Target, a GCN5-related N-acetyltransferase: MAQPRLTIVPCTLAQANEYIRRYHRHHGPVRGHKFSLAVADESGQIRGVATIGRPVARGLDDGWTLEVTRVATDGCPNACSALYAAAWRAARALGYRRLVTYTLTTESGSSLLGAGYKCIGLAGGGTWNRPNCGRSRLDKHPLEKKLRWEVSDRRPYLQNEDVGGIIPNEA

Starting nanobody, numbered sequentially rather than by an antibody scheme: QVQLQESGGGLVQAGGSLRLSCAASGSIAGALYVGWYRQAPGKQREFVAISLFDKLFYAGSVKGRFTISRDNAKNTVYLQMNSLEPEDTAVYYCNVEADSRNYWGQGTQVTVSA

The predicted pose of the binder on its target:
Amino acid sequence: MAQPRLTIVPCTLAQANEYIRRYHRHHGPVRGHKFSLAVADESGQIRGVATIGRPVARGLDDGWTLEVTRVATDGCPNACSALYAAAWRAARALGYRRLVTYTLTTESGSSLLGAGYKCIGLAGGGTWNRPNCGRSRLDKHPLEKKLRWEVSDRRPYLQNEDVGGIIPNEA
Amino acid sequence: QVQLQESGGGLVQAGGSLRLSCAASGSIAGALYVGWYRQAPGKQREFVAISLFDKLFYAGSVKGRFTISRDNAKNTVYLQMNSLEPEDTAVYYCNVEADSRNYWGQGTQVTVSA
Repeated sequence: MAQPRLTIVPCTLAQANEYIRRYHRHHGPVRGHKFSLAVADESGQIRGVATIGRPVARGLDDGWTLEVTRVATDGCPNACSALYAAAWRAARALGYRRLVTYTLTTESGSSLLGAGYKCIGLAGGGTWNRPNCGRSRLDKHPLEKKLRWEVSDRRPYLQNEDVGGIIPNEA
Repeated sequence: QVQLQESGGGLVQAGGSLRLSCAASGSIAGALYVGWYRQAPGKQREFVAISLFDKLFYAGSVKGRFTISRDNAKNTVYLQMNSLEPEDTAVYYCNVEADSRNYWGQGTQVTVSA
């Protein structure tokens, strides 16, 4: 079967959240973002959205790292991988060195592999979405374990190259 | 394929202004991002300003002094640089990402003298 040709198109946070509500009812709206992207087919129909922002894990929020916080599609083939790949291209253009995201251990990571991400392993023993390490906001998801996926810029730093041009806090 | 041609670089005294232009051989209206990078001798190429669709981002070192804009009808991206400092001396490169392809211009030299 021929795959639809997909194009990355603009998406506001409000548009992304409406799409997420429609196609991904188990996740609440994203409160903030650095940017959002959508993917459309040749007819202009939106086949998926992604939101990208600062990492939720404080140890990752180093000024060089972004996170894909939500991805929602209507099931269109390649929509997830297109969004994940475009998210990295955009984050890299903005000067970020690393883009992370998470999947449930029960979910396929095939779209992330296709977009060039590496599986790093289980999200560590932090306080997010793991029943065995938290007593607060994690109680509603006692069996939810996540895998961390990363894509990074492999360019080496030059000595004394602290380039002040990376603006992770740009509004 | 898209070809990019920068212009507007040159020598300017500190405190001065320059406007860089980047003419594209094809449409930039659908580009994921258009923007400007710079590279000083012996340094990594660094982000200066990006228009990710219509959302604008600036490096902290240039925020408030530089403004990115574009004219889709002319397929041209601009960088207005005000209050220039010697630290802004670099080759400035125009960059467009479209259809998963990354296009760069040849660069234009900006030199800011004390």

Nothing here is measured; all structures and outcomes are computed predictions.

## Round 1

L32Q with Y33M is predicted to be a large regression from the parent sequence, here the starting nanobody. In the parent's CDR1, L32 rests against target R89 and Y33 against target A93, both on a helix. The variant cannot be placed reliably on the target. Making one side chain polar and removing the other's ring may weaken this patch. The parent stays.

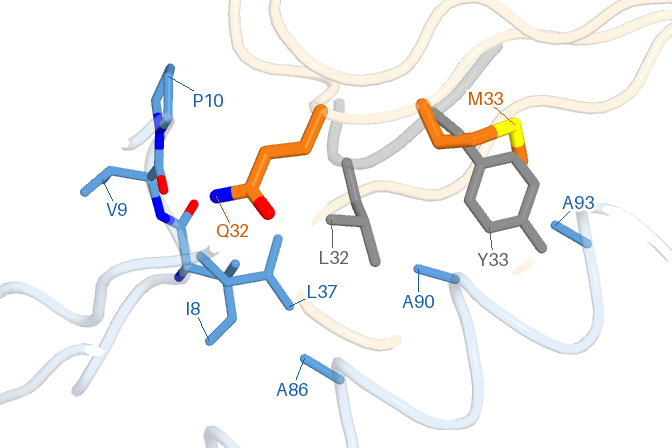
L32Q and Y33M laid onto the parent's pose near target I8, L37, A90 and A93, with old side chains gray, new ones orange and target residues blue. These views use one predicted model apiece and draw its polar contacts as dashes; the text counts only contacts that most of the models share.

## Round 2

The modelled interface with I50Y, F53L and L56N is likely far worse than the parent's. In the parent's CDR2, I50 meets target A93 and L94, F53 covers target I8, V9 and P10, and L56 has no stable partner. No dependable complex emerges. Tyrosine might crowd the helix, or leucine cover less surface than phenylalanine. The edits are dropped.

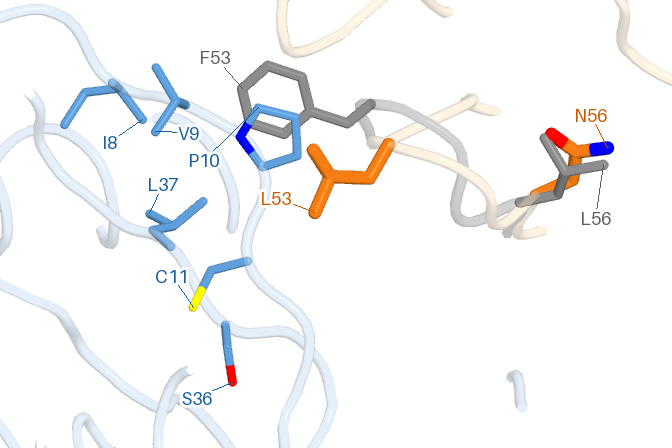
F53L and L56N overlaid on the parent's pose beside target I8, V9, P10 and L37.

## Round 3

With Y33L and F57Y, predicted binding worsens sharply. Binder Y33 contacts target A93 in the parent, while F57 lies against target K34 and L94. The edits remove one ring and add a hydroxyl to the other, and the variant's placement is too uncertain to show which matters. Neither is kept.

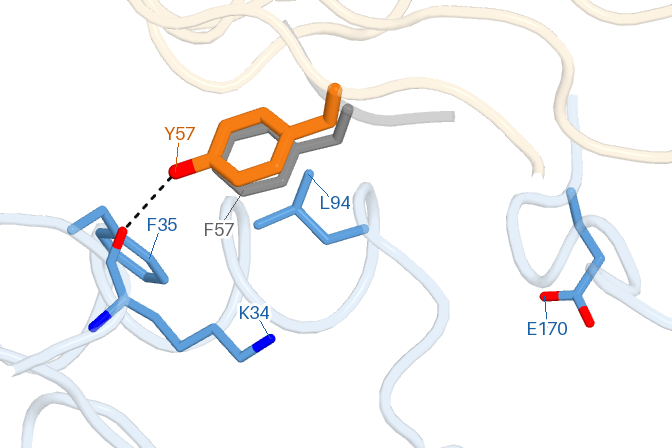
F57Y with target K34, F35, L94 and E170.

## Round 4

D54E and A98L probably leave the binder holding the target more tightly, according to the prediction. Neither position has a lasting target contact before or after, so direct contacts do not explain the gain. The binder does shift, bringing its framework W104 against target I167, which suggests an indirect effect. Both edits enter the parent sequence.

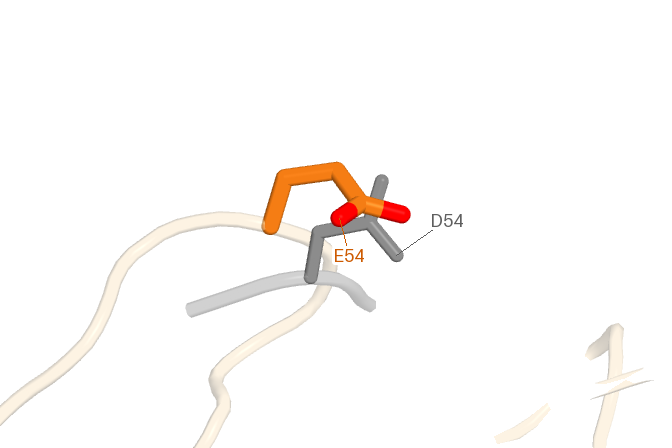
D54E, with no target residue near enough to be drawn.

## Round 5

The mutant carrying L32I, L52T and N102D is classed as strongly reducing predicted affinity. In the parent, L32 skims target I8, L37 and the helix around R89, L52 sits against target F35 and A90, and N102 grazes target G165. The variant has no trustworthy placement. One possible cause is the smaller, polar threonine in a hydrophobic site. The parent stands.

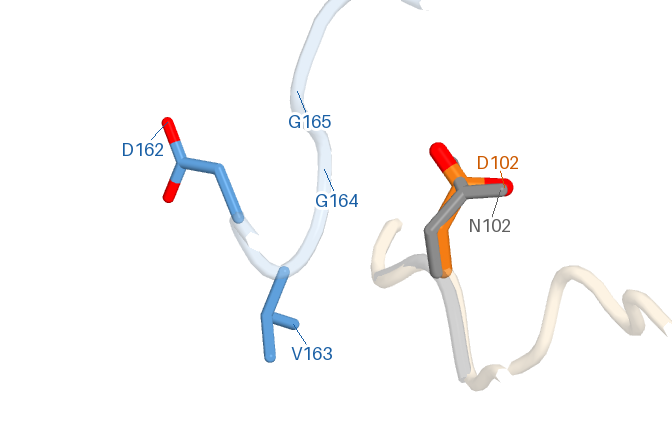
N102D superposed on the parent's pose near target D162 through G165.

## Round 6

L32M with F57W gives a large computed regression. The binder moves, and M32 settles against target I8, R89 and A90, which leucine only brushes. Binder W57 keeps the contact with target L94 but loses K34. The larger ring may fit poorly; in any case, closer contact at binder position 32 does not rescue the pair, and both edits are discarded.

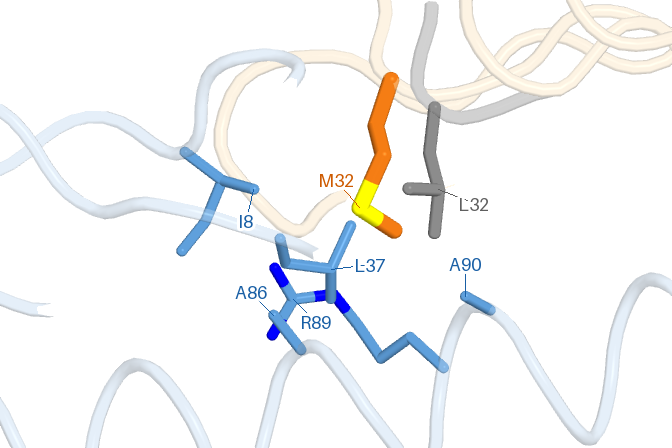
L32M among target I8, L37, A86, R89 and A90.

## Round 7

For K55R, F57I and R101G, the predicted interface is likely much poorer than the parent's. Before editing, binder K55 leans on target F35, binder F57 spans target K34 and L94, and binder R101 has no consistent contact. Afterwards the complex is uncertain. Branched isoleucine may be a poor substitute for a flat ring, though its effect is not isolated. The parent is retained.

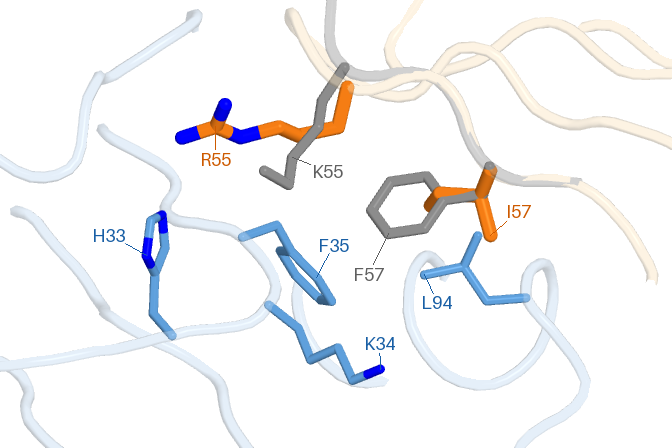
F57I and K55R laid onto the parent's pose by target H33, K34, F35 and L94.

## Round 8

The edits here are L32Q, F53W and F57Y, and modelled binding falls steeply. The parent's F53 covers target I8, V9, P10 and L37, with binder L32 at the edge of that nonpolar patch and binder F57 on target K34 and L94. No reliable arrangement is found for the variant. Added polarity or bulk could each disturb this fit. Nothing carries forward.

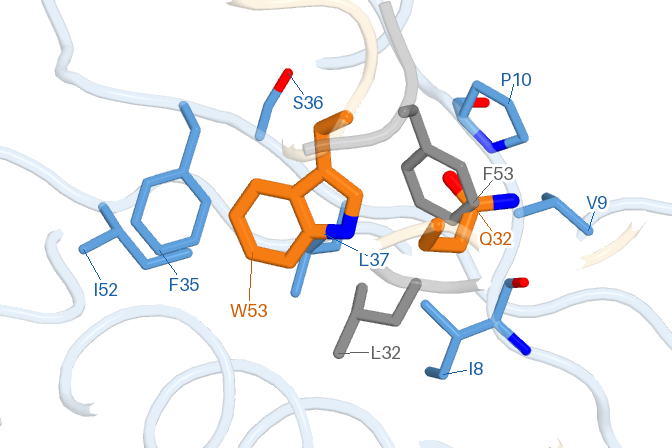
F53W and L32Q overlaid on the parent's pose near target I8, V9, P10, F35 and L37.

## Round 9

F57L and N102Y are expected to leave the binder far less tightly bound. Leucine stays hydrophobic but removes the ring that meets target K34 and L94, while tyrosine adds bulk where asparagine just reaches target G165. The new contacts cannot be read with confidence, and the parent stays.

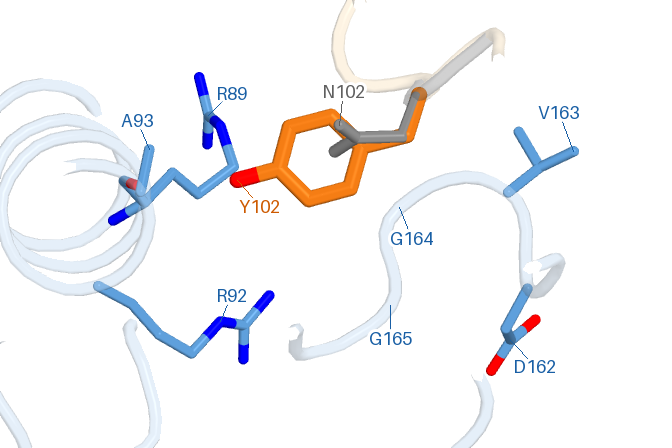
N102Y superposed on the parent's pose near target R89, R92 and D162 through G165.

## Round 10

The F57V, N102Y mutant is classed as strongly affinity-reducing in the prediction. Valine offers still less surface to target K34 and L94, and the binder again lacks a credible placement. Because round 9 shares the tyrosine near target G165, ring loss cannot take the blame alone. Both edits are dropped.

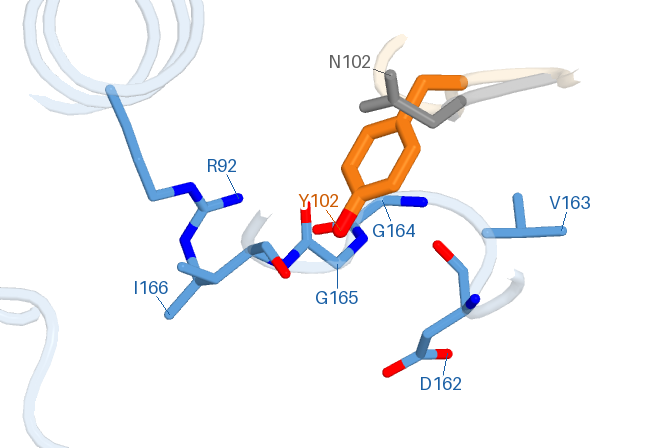
N102Y laid onto the parent's pose beside target R92 and D162 through I166.

## Round 11

F53I, F57Y and N102G together are a large predicted step back. They alter the CDR2 rings that cover target I8 through P10 and target K34 and L94, and remove the side chain near target G165. The resulting complex is unresolved, plausibly because two hydrophobic contacts are disturbed at once. The parent is unchanged.

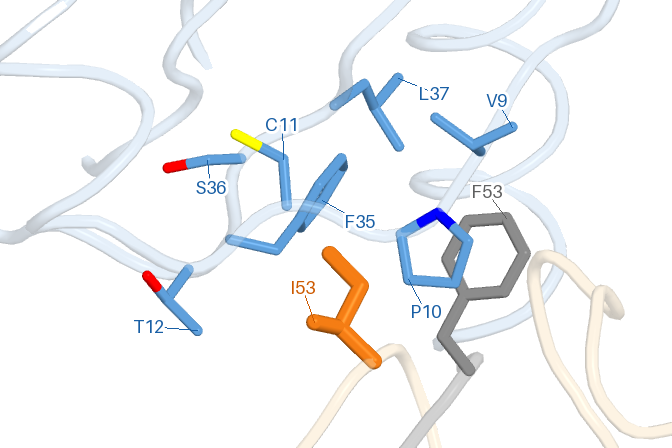
F53I with target V9, P10, F35 and L37.

## Round 12

The computed interface for F57V, S100Q and N102Y is likely far worse than the parent's. This repeats round 10 and also replaces binder S100, which hydrogen-bonds to target R89. Glutamine can form such bonds at a longer reach, but it does not restore a dependable pose. All three edits are set aside.

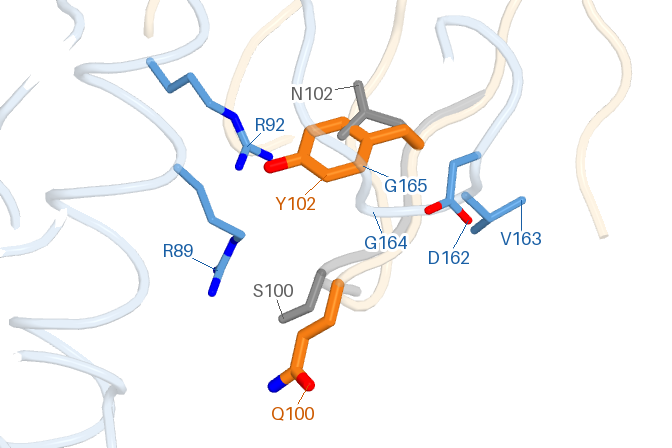
N102Y and S100Q overlaid on the parent's pose near target R89, R92 and D162 through G165.

## Round 13

With Y33F, E97D and N102Q, predicted binding improves. Binder F33, lacking the hydroxyl, contacts target A90 as well as A93. The shorter D97 keeps the salt bridge to target R89, and Q102 lightly touches that arginine instead of target G165. As the pose adjusts, binder L32 settles onto target A86 and R89, and binder K55 hydrogen-bonds to the backbone of target K34.

A nonpolar ring and a shorter acid may let the binder sit more snugly on the helix, though no single edit can be credited. All three join the parent sequence.

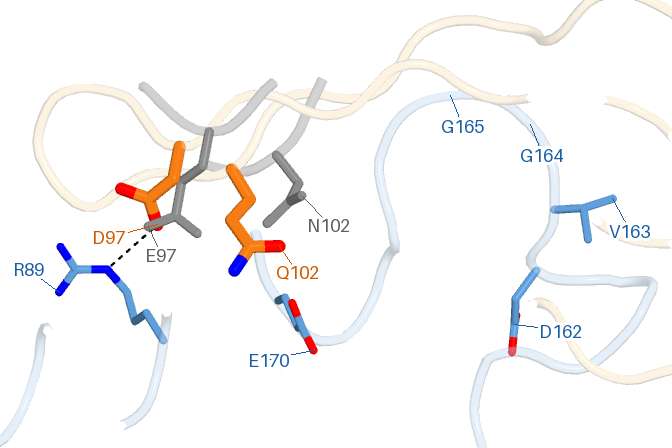
N102Q and E97D with target R89, D162 through G165 and E170.

## Round 14

D97S and S100Y probably leave the modelled binder much more loosely attached. Both parent residues engage target R89, D97 through a salt bridge and S100 through a hydrogen bond. The variant cannot be positioned reliably. Removing the negative charge while adding a bulky ring presumably deprives the arginine of well-placed partners. Neither edit is kept.

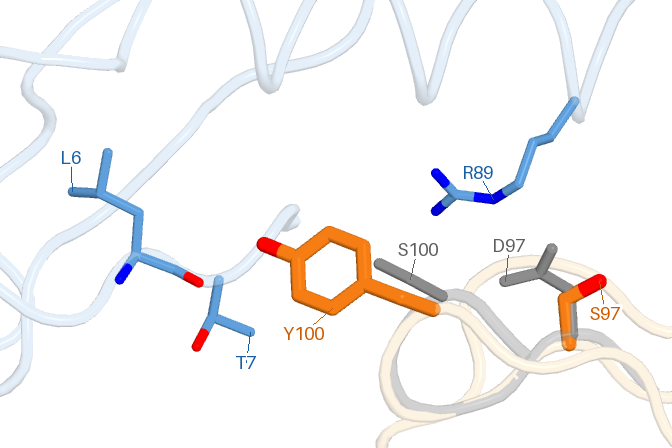
S100Y and D97S superposed on the parent's pose by target L6, T7 and R89.

## Round 15

The L52I, D97E mutant is classed as reducing predicted affinity. Binder I52 keeps target F35 but trades A90 for L94, and binder E97 retains the salt bridge to target R89. In the shifted pose, binder F53 gains target L37 and binder F57 gains target F35. However, binder L32 and Y37 lose their packing against target R89 and A93, respectively, and binder K55 loses its backbone hydrogen bond. These losses appear to outweigh the gains, and the parent stays.

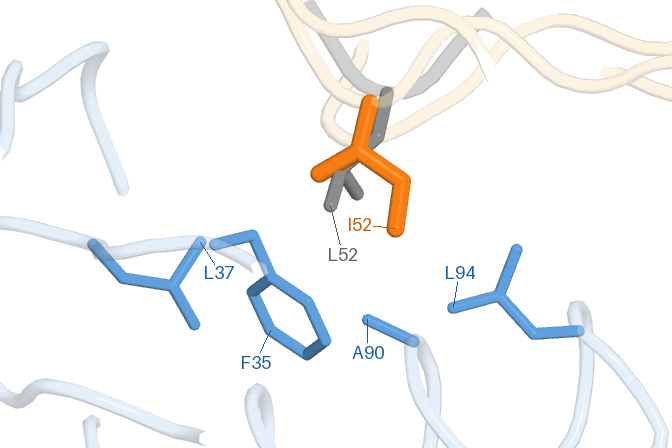
L52I among target F35, L37, A90 and L94.

## Round 16

F53Y with F57W is a large predicted regression. Binder Y53 gains hydrogen bonds to the backbone of target I8 and V9 and still covers V9 and P10, but no longer packs against I8. Binder W57 keeps target K34 and L94. The pose moves, costing binder L32 its contact with target R89 and binder K55 its hydrogen bond. The larger rings may displace the binder at a cost the new bonds cannot repay. Both are dropped.

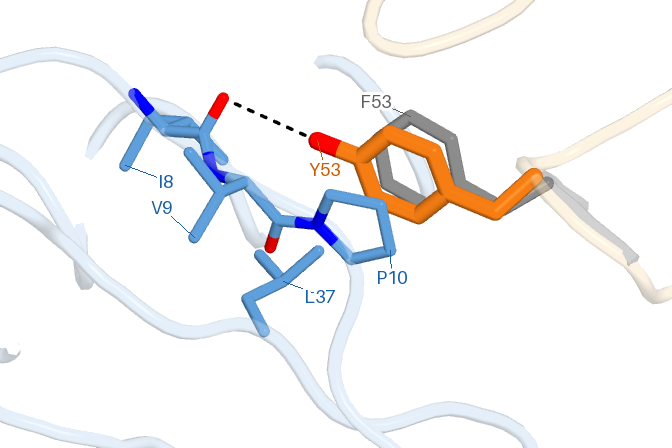
F53Y beside target I8, V9, P10 and L37.

## Round 17

For F33Y, K55Q and D97E, the modelled interface is likely worse than the parent's. Binder Y33 loses target A90, while Q55 preserves the bond to the target K34 backbone and binder E97 preserves the salt bridge. A shift brings binder F53 against target L37 and binder S100 against target R89, but loosens binder L32 from target A86 and R89 and removes binder Y37's packing against target A93.

Round 15 shares D97E and similar losses, hinting that the shorter acid suits this site, though neither round isolates it. The parent is retained.

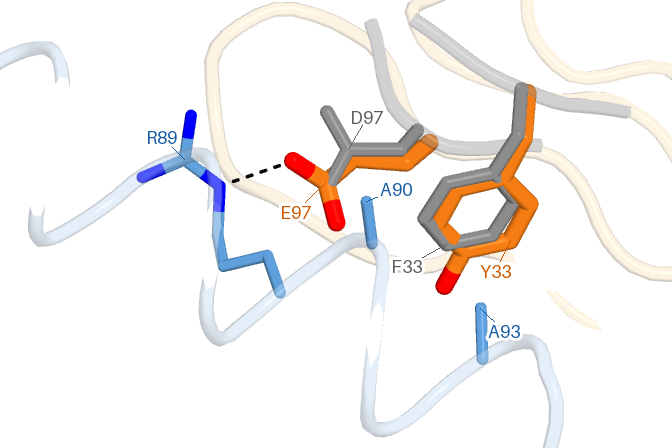
F33Y and D97E with target R89, A90 and A93.

## Round 18

With L32P, F33I and S100P, predicted binding worsens greatly. In the parent all three positions face the target helix: L32 meets target A86 and R89, F33 covers target A90 and A93, and S100 hydrogen-bonds to target R89. No convincing complex results. The prolines may distort CDR1 and CDR3, and a ring and a hydroxyl are also lost. The edits are discarded.

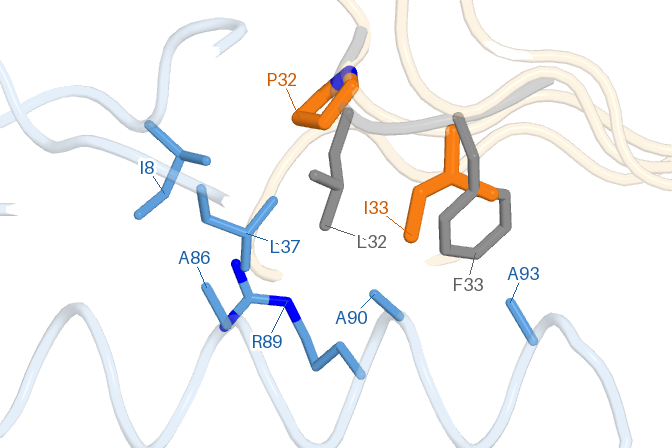
F33I and L32P laid onto the parent's pose near target A86, R89, A90 and A93.

## Final design

The best design comes from round 13. It carries Y33F, D54E, E97D, A98L and N102Q, has a confidently modelled interface, and is predicted to bind far better than the starting nanobody.

Final sequence: QVQLQESGGGLVQAGGSLRLSCAASGSIAGALFVGWYRQAPGKQREFVAISLFEKLFYAGSVKGRFTISRDNAKNTVYLQMNSLEPEDTAVYYCNVDLDSRQYWGQGTQVTVSA

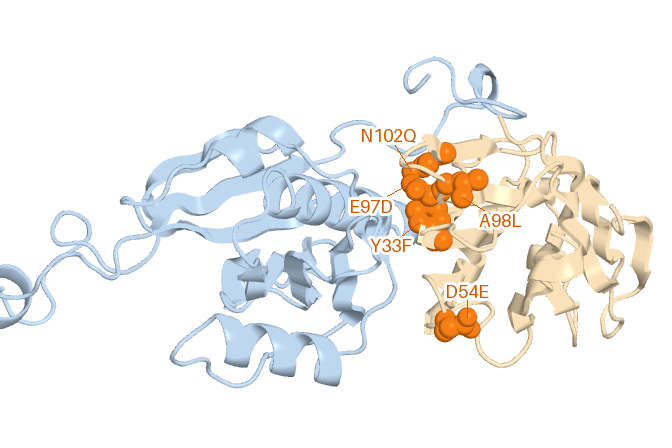
The whole final complex, with the target pale blue, the binder pale orange and side chains that differ from the start as orange spheres.

## What the target wants

The predictions favor close nonpolar coverage of the target helix from A86 to L94, supplied by binder L32, F33, F47, I50 and L52. For target R89 they favor short polar partners, an aspartate at binder position 97 and a serine at 100. Beside the helix they favor phenylalanine at binder position 53, over target I8 through P10, and at 57, against target K34 and L94. Every variant replacing either ring fares far worse, although each also carries other edits.

Binder Y37 and K55 add hydrogen bonds to the target backbone at A93 and K34, and framework Q39, R45 and W104 hold the target loop from N160 to I167. Binder E54 and L98 have no persistent contacts, yet appear to help as a pair.

The predictions argue against combinations that enlarge, shrink or add polarity to the CDR2 rings, remove the partners of target R89, or put proline in the contacting loops. They also disfavor gaining a local contact at the price of loosening the binder's fit along the helix.